User: The target is the head-tail adaptor protein from Glycomyces: MSLLSLWKQHTVTIEPHLGTNGYGQDMFGPAVEVQGWLEQKVKNIRDENGSETVSTAQFYCELGTSAPPRSRGTFPDGRTSLVILSAPMDAGTLPLPEHLVIHFE

The starting minibinder is: SLEKLERLLKILEEALDTGKMSKKEFERTVKEADEELEKIVEEAPDKEAMEPQADFMKVIFKGMKPYYDKYQNN

This is the structural model for those sequences.
């Protein structure tokens, strides 16, 4: 349905976090440009450990997007931020497509 | 009600396909859909589960406006 595909109007570049090397340095995969919708709102969320934290931006995108915690995102204005968590959202009671919500710091 | 929201979404889809609804009517219909969405959230047994769904539906509403503006200017 074309209505439900019109929302992907923003591009965020994502460098997926791959883990740490033997020196404790974060390692990232190749940067990927991802189409979606970037909301820059402050929200209280629970991180992957259940701890309360604050997200300052939410990016809505396709479920298949790779953005584990600590991945690095670059916004359209050039700012960077780290992924707190990526939450897959299945169809619930509302008539919506499946999507991923990436919560950024 | 969910049935009313679904009718409003169908009306908006037809407007996007045809371009025959005025910009004013389109915006009013989006507002009505948003108000119905808010009623659904308020009445939901589990508001916490419903709010992420509602947040995305509002993204859908926001995304439609630029496309309808372009349609009207063609």
């Amino acid at each position: 349905m074309s209505l439900l595909s019109l929302w992907k109007q923003h591009t965020v570049t994502i460098e997926p976090h791959l883990g740490t090397n033997g020196y404790g340095q974060d390692m990232f995969g190749p940067a990927v440009e991802v189409q979606g919708w970037l909301e820059q709102k402050v929200k209280n969320i629970r991180d992957e450990n259940g701890s309360e934290t604050v997200s300052t931006a939410q990016f809505y995108c396709e479920l298949g997007t790779s953005a584990p915690p600590r991945s690095r995102g670059t916004f359209p204005d050039g700012r960077t931020s780290l992924v707190i968590l990526s939450a897959p959202m299945d169809a619930g009671t509302l008539p919506l497509p499946e999507h991923l919500v990436i919560h950024f710091e | 009600s969910l049935e009313k929201l679904e009718r409003l979404l169908k009306i908006l889809e037809e407007a996007l396909d045809t371009g025959k609804m005025s910009k004013k009517e389109f915006e009013r219909t989006v507002k009505e859909a948003d108000e119905e969405l808010e009623k659904i959230v308020e009445e939901a047994p589990d508001k916490e589960a419903m709010e992420p769904q509602a947040d995305f539906m509002k993204v859908i509403f926001k995304g439609m406006k630029p496309y309808y503006d372009k349609y009207q200017n063609n």

Advisor: All structures and binding changes here are computational predictions, not measurements.

User: The binder's Asp17 has no steady contact, and Pro66 grazes the target's Gln9. If D17E/P66K were the only difference, would predicted binding remain the same?

Advisor: Yes, about the same. Glu17 hydrogen-bonds to the target's Met1 backbone and Lys66 meets its Gln9 and Trp37, apparently to little net benefit. The starting design stays.

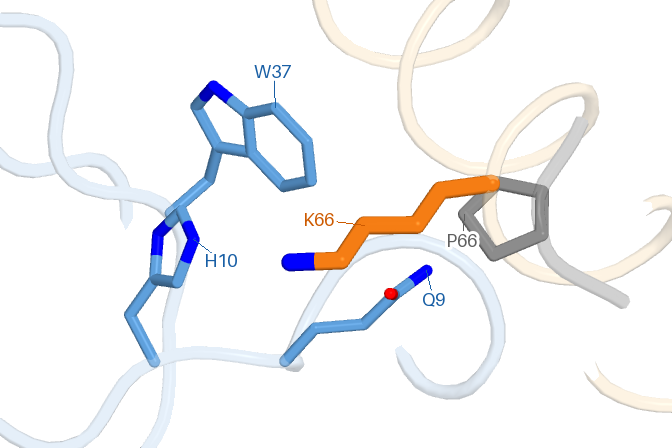
P66K beside the target's Gln9, His10 and Trp37, with the old side chain gray, the new orange and target residues blue. Here and below, any dashes link polar atoms that lie close in one sampled model; the discussion ignores those that don't recur across predictions.

User: Binder Glu6 rests against the target's Pro95. How does E6M/P66S fare in the predictions?

Advisor: Better, making it the best design so far. Met6 keeps the Pro95 contact, while Ser66 hydrogen-bonds to the target's Gln9 and touches Trp37. A greasier partner for proline or the added hydrogen bond could be responsible.

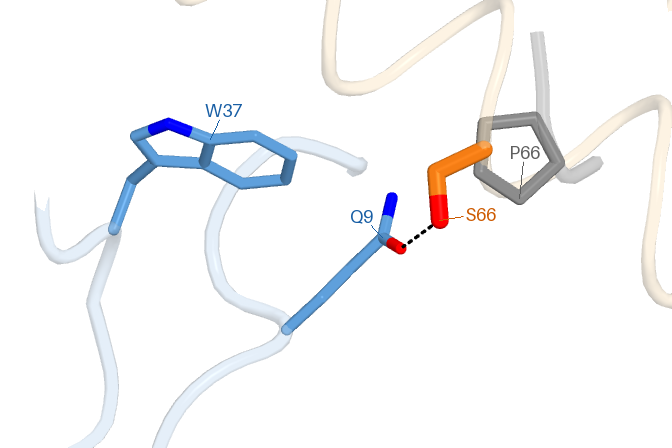
P66S with the target's Gln9 and Trp37.

User: Binder Leu9 brushes the target's Leu3 and Pro95, Asp55 forms a salt bridge with Lys43, and Val59 sits against Trp7, Trp37, Glu39 and Tyr60. Is L9F/D55E/V59L a stronger binder?

Advisor: No, it's predicted to be far weaker. Phe9 reaches Leu3 and Glu55 keeps the bridge, but binder positions 59 and 60 both lose Trp7. The larger leucine may disturb the fit among the target's aromatic rings.

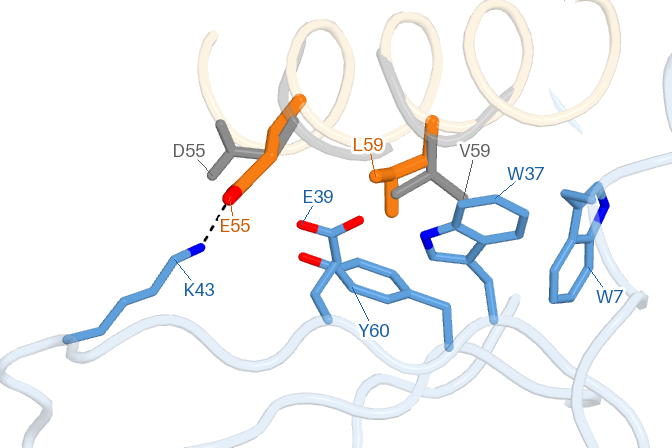
V59L/D55E with the target's Trp7, Trp37, Glu39, Lys43 and Tyr60.

User: Binder Lys4 and Glu14 make no lasting contacts, while Gln53 hydrogen-bonds to the backbone of the target's Thr93 and Leu94. Should I expect K4R/E14R/Q53E to boost binding?

Advisor: Yes, a boost is predicted, and all three carry forward. Glu53 keeps both bonds and lies closer against Thr93. A carboxylate may suit that loop's backbone, though the arginines could help without contacting the target.

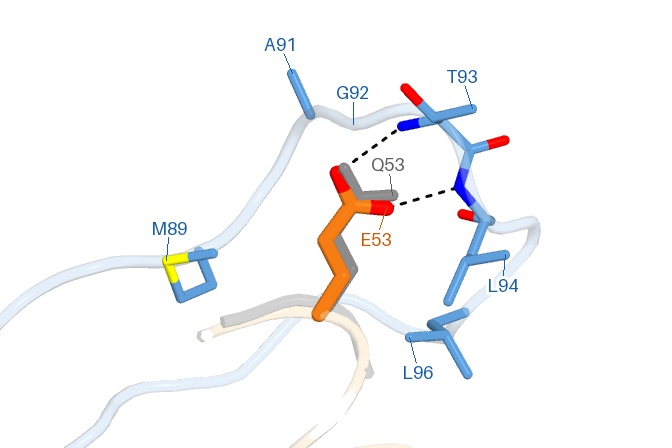
Q53E with the target's Gly92, Thr93 and Leu94.

User: Binder Leu16 skims the target's Met1 and Leu6, Ala54 its Leu94, and Ile60 its Trp7, Leu96 and Pro97. Would I regret ordering L16F/A54K/I60V, binding-wise?

Advisor: Not really; predicted binding is about unchanged, so none is kept. Phe16 settles against the target's Leu3 and Leu6, and Val60 against Trp7, while Lys54 stays peripheral. The extra contacts don't explain the tie.

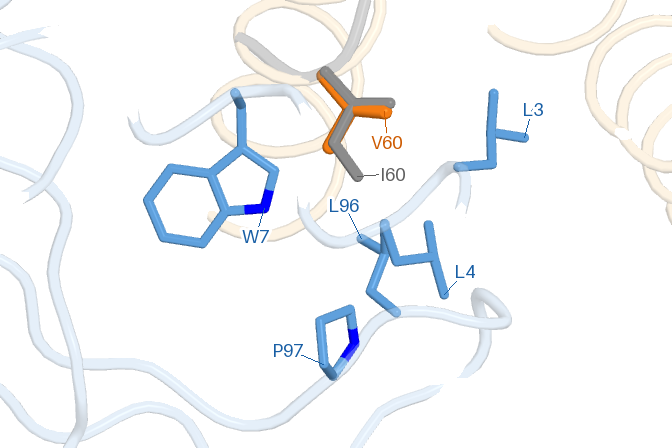
I60V with the target's Leu4, Trp7, Leu96 and Pro97.

User: Binder Phe56 nestles among the target's Trp7, Tyr60, Leu96, Pro97 and His99. With F56Y/V59I/S66E, would binding remain the same?

Advisor: No, it's predicted to fall sharply. Tyr56 hydrogen-bonds to Trp7 but loses Tyr60, Ile59 loses Trp7, and Glu66 lacks serine's bond to the target's Gln9. A hydroxyl may be unwelcome in this largely nonpolar pocket, but the other changes could matter too.

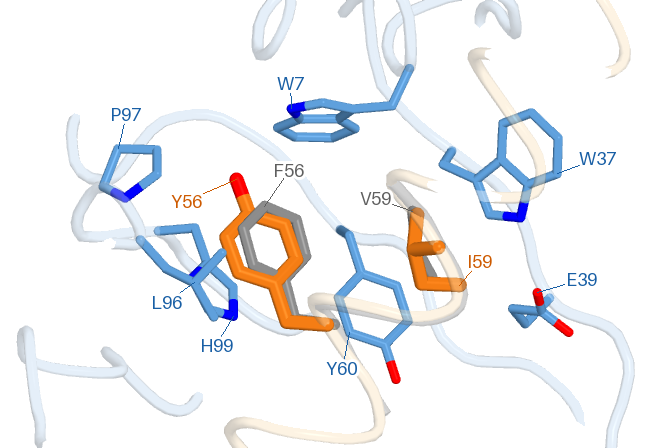
F56Y/V59I with the target's Trp7, Trp37, Tyr60 and His99.

User: How does A54K/D55Y/F56W fare? It alters the binder's light touch on the target's Leu94, its bridge to Lys43 and its pocket residue.

Advisor: Far worse, in the prediction. No reliable bound arrangement emerges, so the new contacts are unknown. Tyrosine cannot form the salt bridge, and tryptophan may be too big for the pocket.

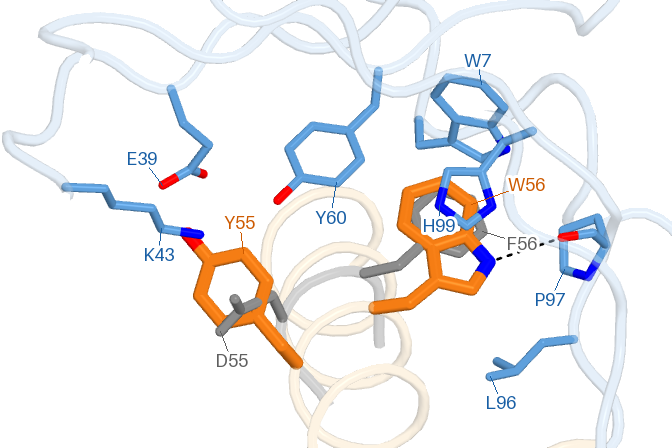
F56W/D55Y with the target's Trp7, Lys43, Tyr60 and His99.

User: Binder Asp17 now hydrogen-bonds to the target's Met1 backbone, Met50 touches Thr93 and Leu94, and Glu53 holds their backbone. Is D17P/M50L/E53Q stronger?

Advisor: No, the model makes it much weaker. Pro17 loses Met1 and Leu50 loses Thr93, although Gln53 retains both backbone bonds. Proline may also distort the binder's first helix.

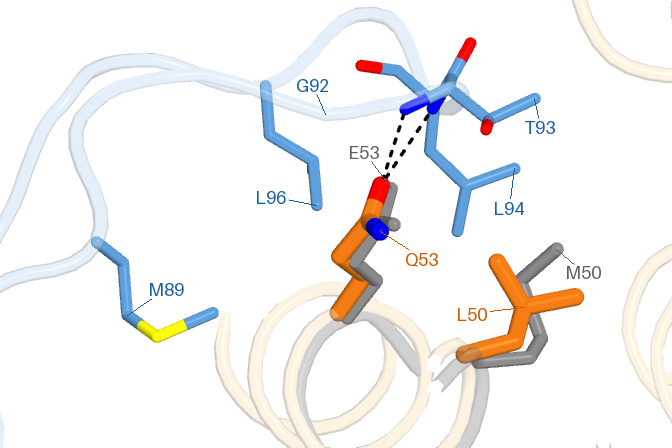
E53Q/M50L with the target's Gly92, Thr93 and Leu94.

User: R4K/E53Q/S66P restores three starting residues. Binder Arg4 has no steady partner, Glu53 grips the target's Thr93 and Leu94, and Ser66 bonds to Gln9. Should I expect a boost?

Advisor: No, expect a decline. Gln53 keeps the backbone bonds but fits less closely against Thr93, and Pro66 cannot supply serine's hydrogen bond. That suggests Glu53, Ser66 or both contribute.

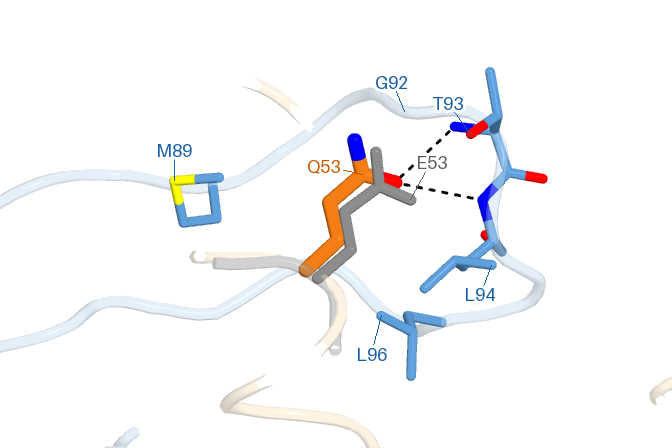
E53Q with the target's Gly92, Thr93 and Leu94.

User: Binder Leu9 grazes the target's Leu3, Asp17 bonds to Met1, and Met57 touches Leu96. Would I regret L9E/D17G/M57Y?

Advisor: Probably; predicted binding gets worse. Tyr57 adds the target's Leu94, but Gly17 loses Met1 and Glu9 brings a charge near Leu4, which may outweigh that gain.

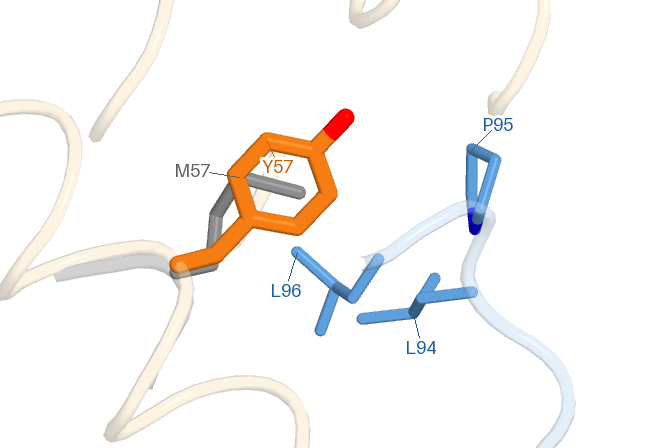
M57Y with the target's Leu94, Pro95 and Leu96.

User: Binder Met6 touches the target's Pro95, Glu53 holds the neighbouring loop backbone, and Gly63's backbone hydrogen-bonds to Gln9. Would M6Y/E53G/G63L leave binding the same?

Advisor: No, a steep drop is predicted, with no trustworthy complex to inspect. Gly53 has no side chain to hold the loop, and Leu63 may block the helix's close approach.

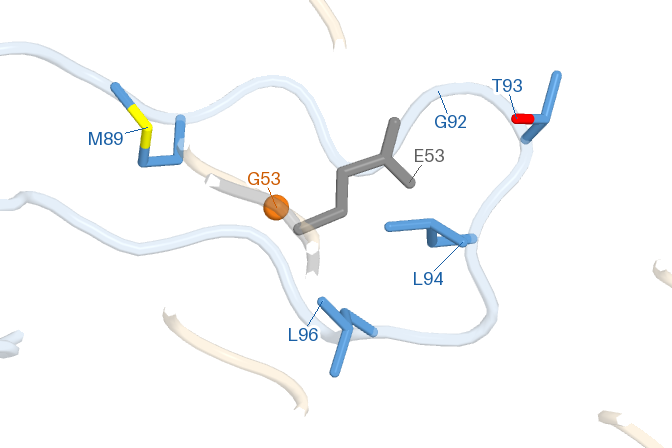
E53G with the target's Gly92, Thr93 and Leu94.

User: Binder Leu16 and Ile60 make only glancing contacts, and Tyr67 lies against the target's Met1 and Leu6. How does L16K/I60V/Y67W fare?

Advisor: It's predicted to fare better and becomes the best design so far. Lys16 hydrogen-bonds to the target's Met1 backbone and lies along Ser2 and Leu3, while binder Glu13 gains a bond to Leu3's backbone. Val60 meets the target's Leu4 and Trp7, and Trp67 keeps Leu6. Polar groups seem to suit the target's N-terminal backbone, though no mutation is isolated.

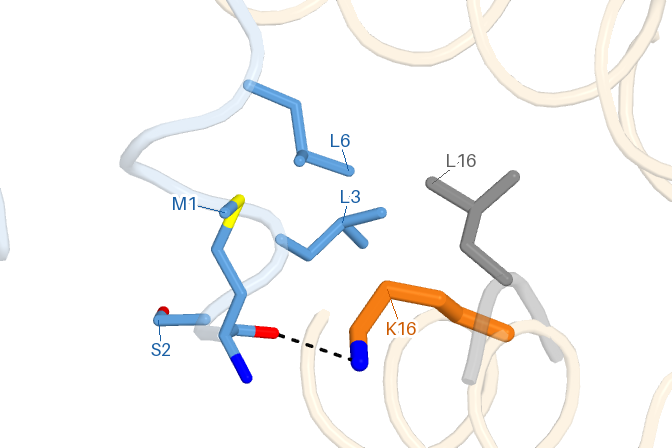
L16K with the target's Met1, Ser2, Leu3 and Leu6.

User: Binder Glu42 has no regular contact, Glu53 now also bonds to the target's Thr93 side chain, and Trp67 covers Leu6. Is E42K/E53Y/W67Y stronger?

Advisor: No, it's computed to be far weaker. Tyr67 still covers Leu6, but Tyr53 shifts toward the target's Met89 and Gly92, losing all of glutamate's hydrogen bonds. That is the likeliest cause.

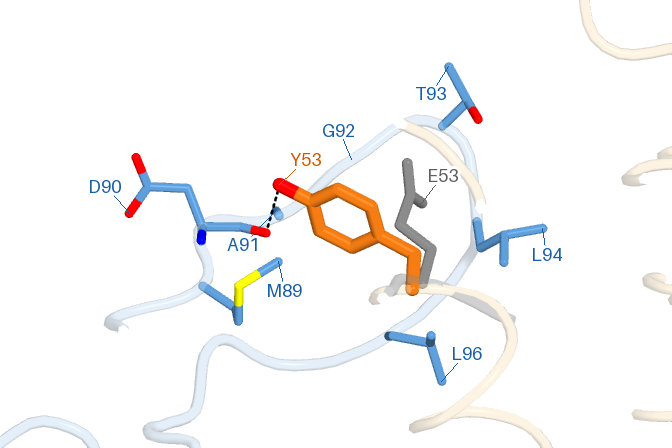
E53Y with the target's Met89, Gly92, Thr93 and Leu94.

User: Binder Val60 contacts the target's Leu4 and Trp7, and Met64 its Leu3. Should I expect a boost from V60M/M64F?

Advisor: No, expect a large decline. Met60 additionally reaches the target's Leu96 and Pro97, and Phe64 keeps Leu3. The contacts don't explain the loss, though the added bulk might crowd the interface.

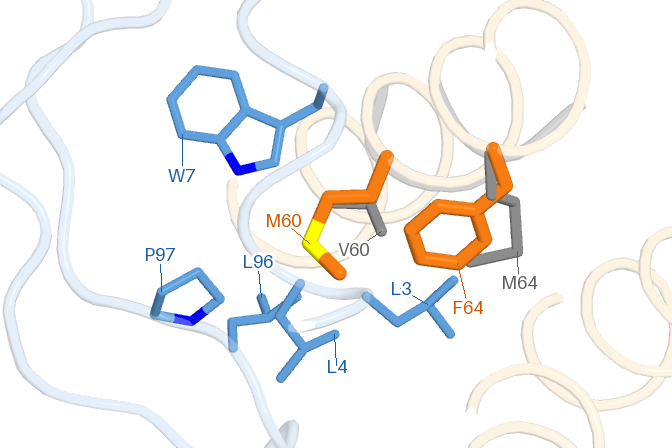
V60M/M64F with the target's Leu3, Leu4, Trp7, Leu96 and Pro97.

User: Binder Asp55 still pairs with the target's Lys43, and Phe56 fills the pocket beside Trp7. Would I regret D55H/F56A?

Advisor: Probably; predicted binding gets much worse. His55 trades the salt bridge for a hydrogen bond to the target's Glu39, and Ala56 hardly reaches the pocket walls. The emptied pocket and lost charge pair plausibly both hurt.

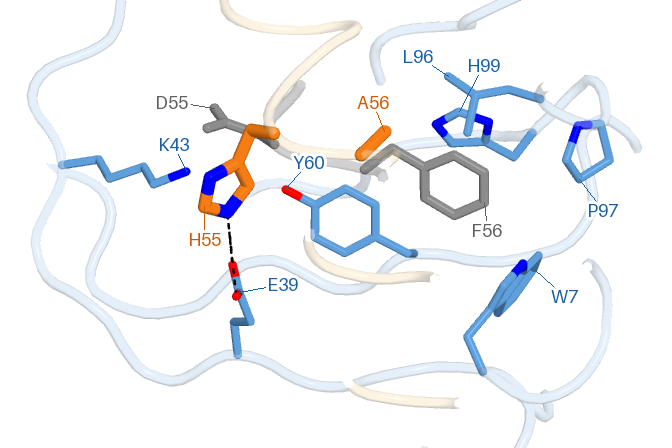
F56A/D55H with the target's Trp7, Glu39, Lys43 and Tyr60.

User: Binder Leu9 brushes the target's Leu3 and Pro95, Pro52 touches Met89, and Gly63 bonds to Gln9. Would L9E/P52M/G63V leave binding the same?

Advisor: No, it's predicted to decrease greatly. Glu9 stays marginal and Met52 keeps Met89. Val63 presses against the target's Leu6, Trp7 and Trp37 but loses the Gln9 bond, and binder Glu13 and Lys16 lose their backbone bonds. Valine may wedge the proteins apart.

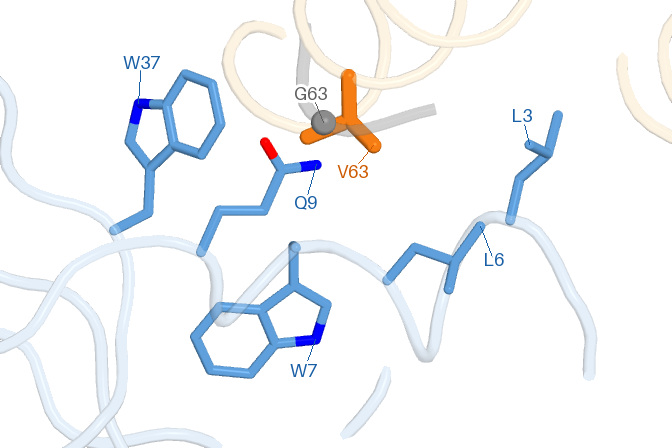
G63V with the target's Leu6, Trp7, Gln9 and Trp37.

User: Binder Glu53 anchors the target's Thr93 and Leu94, Val59 meets Trp37, Glu39 and Tyr60, and Met64 meets Leu3. How does E53K/V59F/M64I fare?

Advisor: Far worse, by the prediction. Lys53 leaves the loop backbone for a salt bridge with the target's Asp90. Phe59 and Ile64 keep their partners, but the binder's bridges to Lys43 and Glu39 disappear, suggesting its helix is displaced.

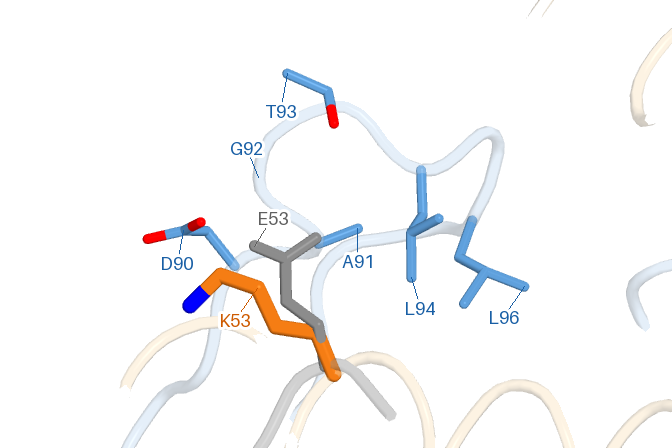
E53K with the target's Asp90, Gly92, Thr93 and Leu94.

User: Which design is best overall?

Advisor: The one carrying K4R/E6M/E14R/L16K/Q53E/I60V/S66 in place of the starting residues, with serine coming from P66S, plus Y67W. It is predicted to bind far better than the start, with a confidently modelled interface: SLERLMRLLKILERAKDTGKMSKKEFERTVKEADEELEKIVEEAPDKEAMEPEADFMKVVFKGMKSWYDKYQNN

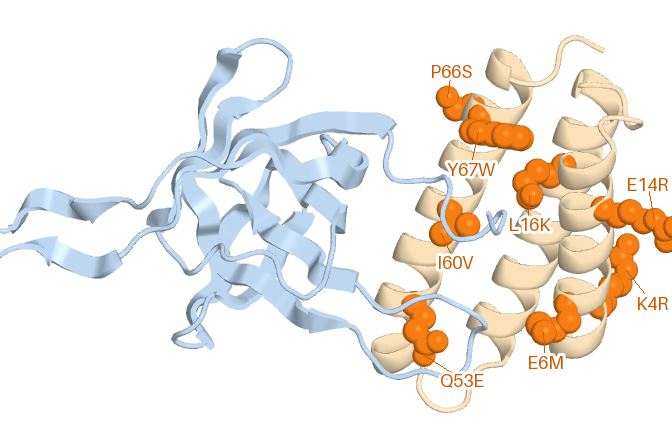
The final complex, with the target pale blue, the binder pale orange and side chains that differ from the start as orange spheres.

User: What does this target want from a binder?

Advisor: The predictions favor a close-fitting third helix, though every mutant combines changes, so individual preferences are inferred. On that helix, they favor Phe56 in the pocket lined by the target's Trp7, Tyr60, Leu96, Pro97 and His99, compact valines at 59 and 60, and glycine at 63. Binder Glu53 holds the target's Thr93 and Leu94 backbone, Ser66 bonds to Gln9, and Asp55 and Lys62 pair with Lys43 and Glu39.

At the edges, they favor the binder's Met6, Met64 and Trp67 against the target's Pro95, Leu3 and Leu6, with Glu13 and Lys16 bonding to its N-terminal backbone.

They argue against replacing binder Phe56 or Asp55, enlarging 59, 60 or 63, and giving up the backbone hydrogen bonds at 53.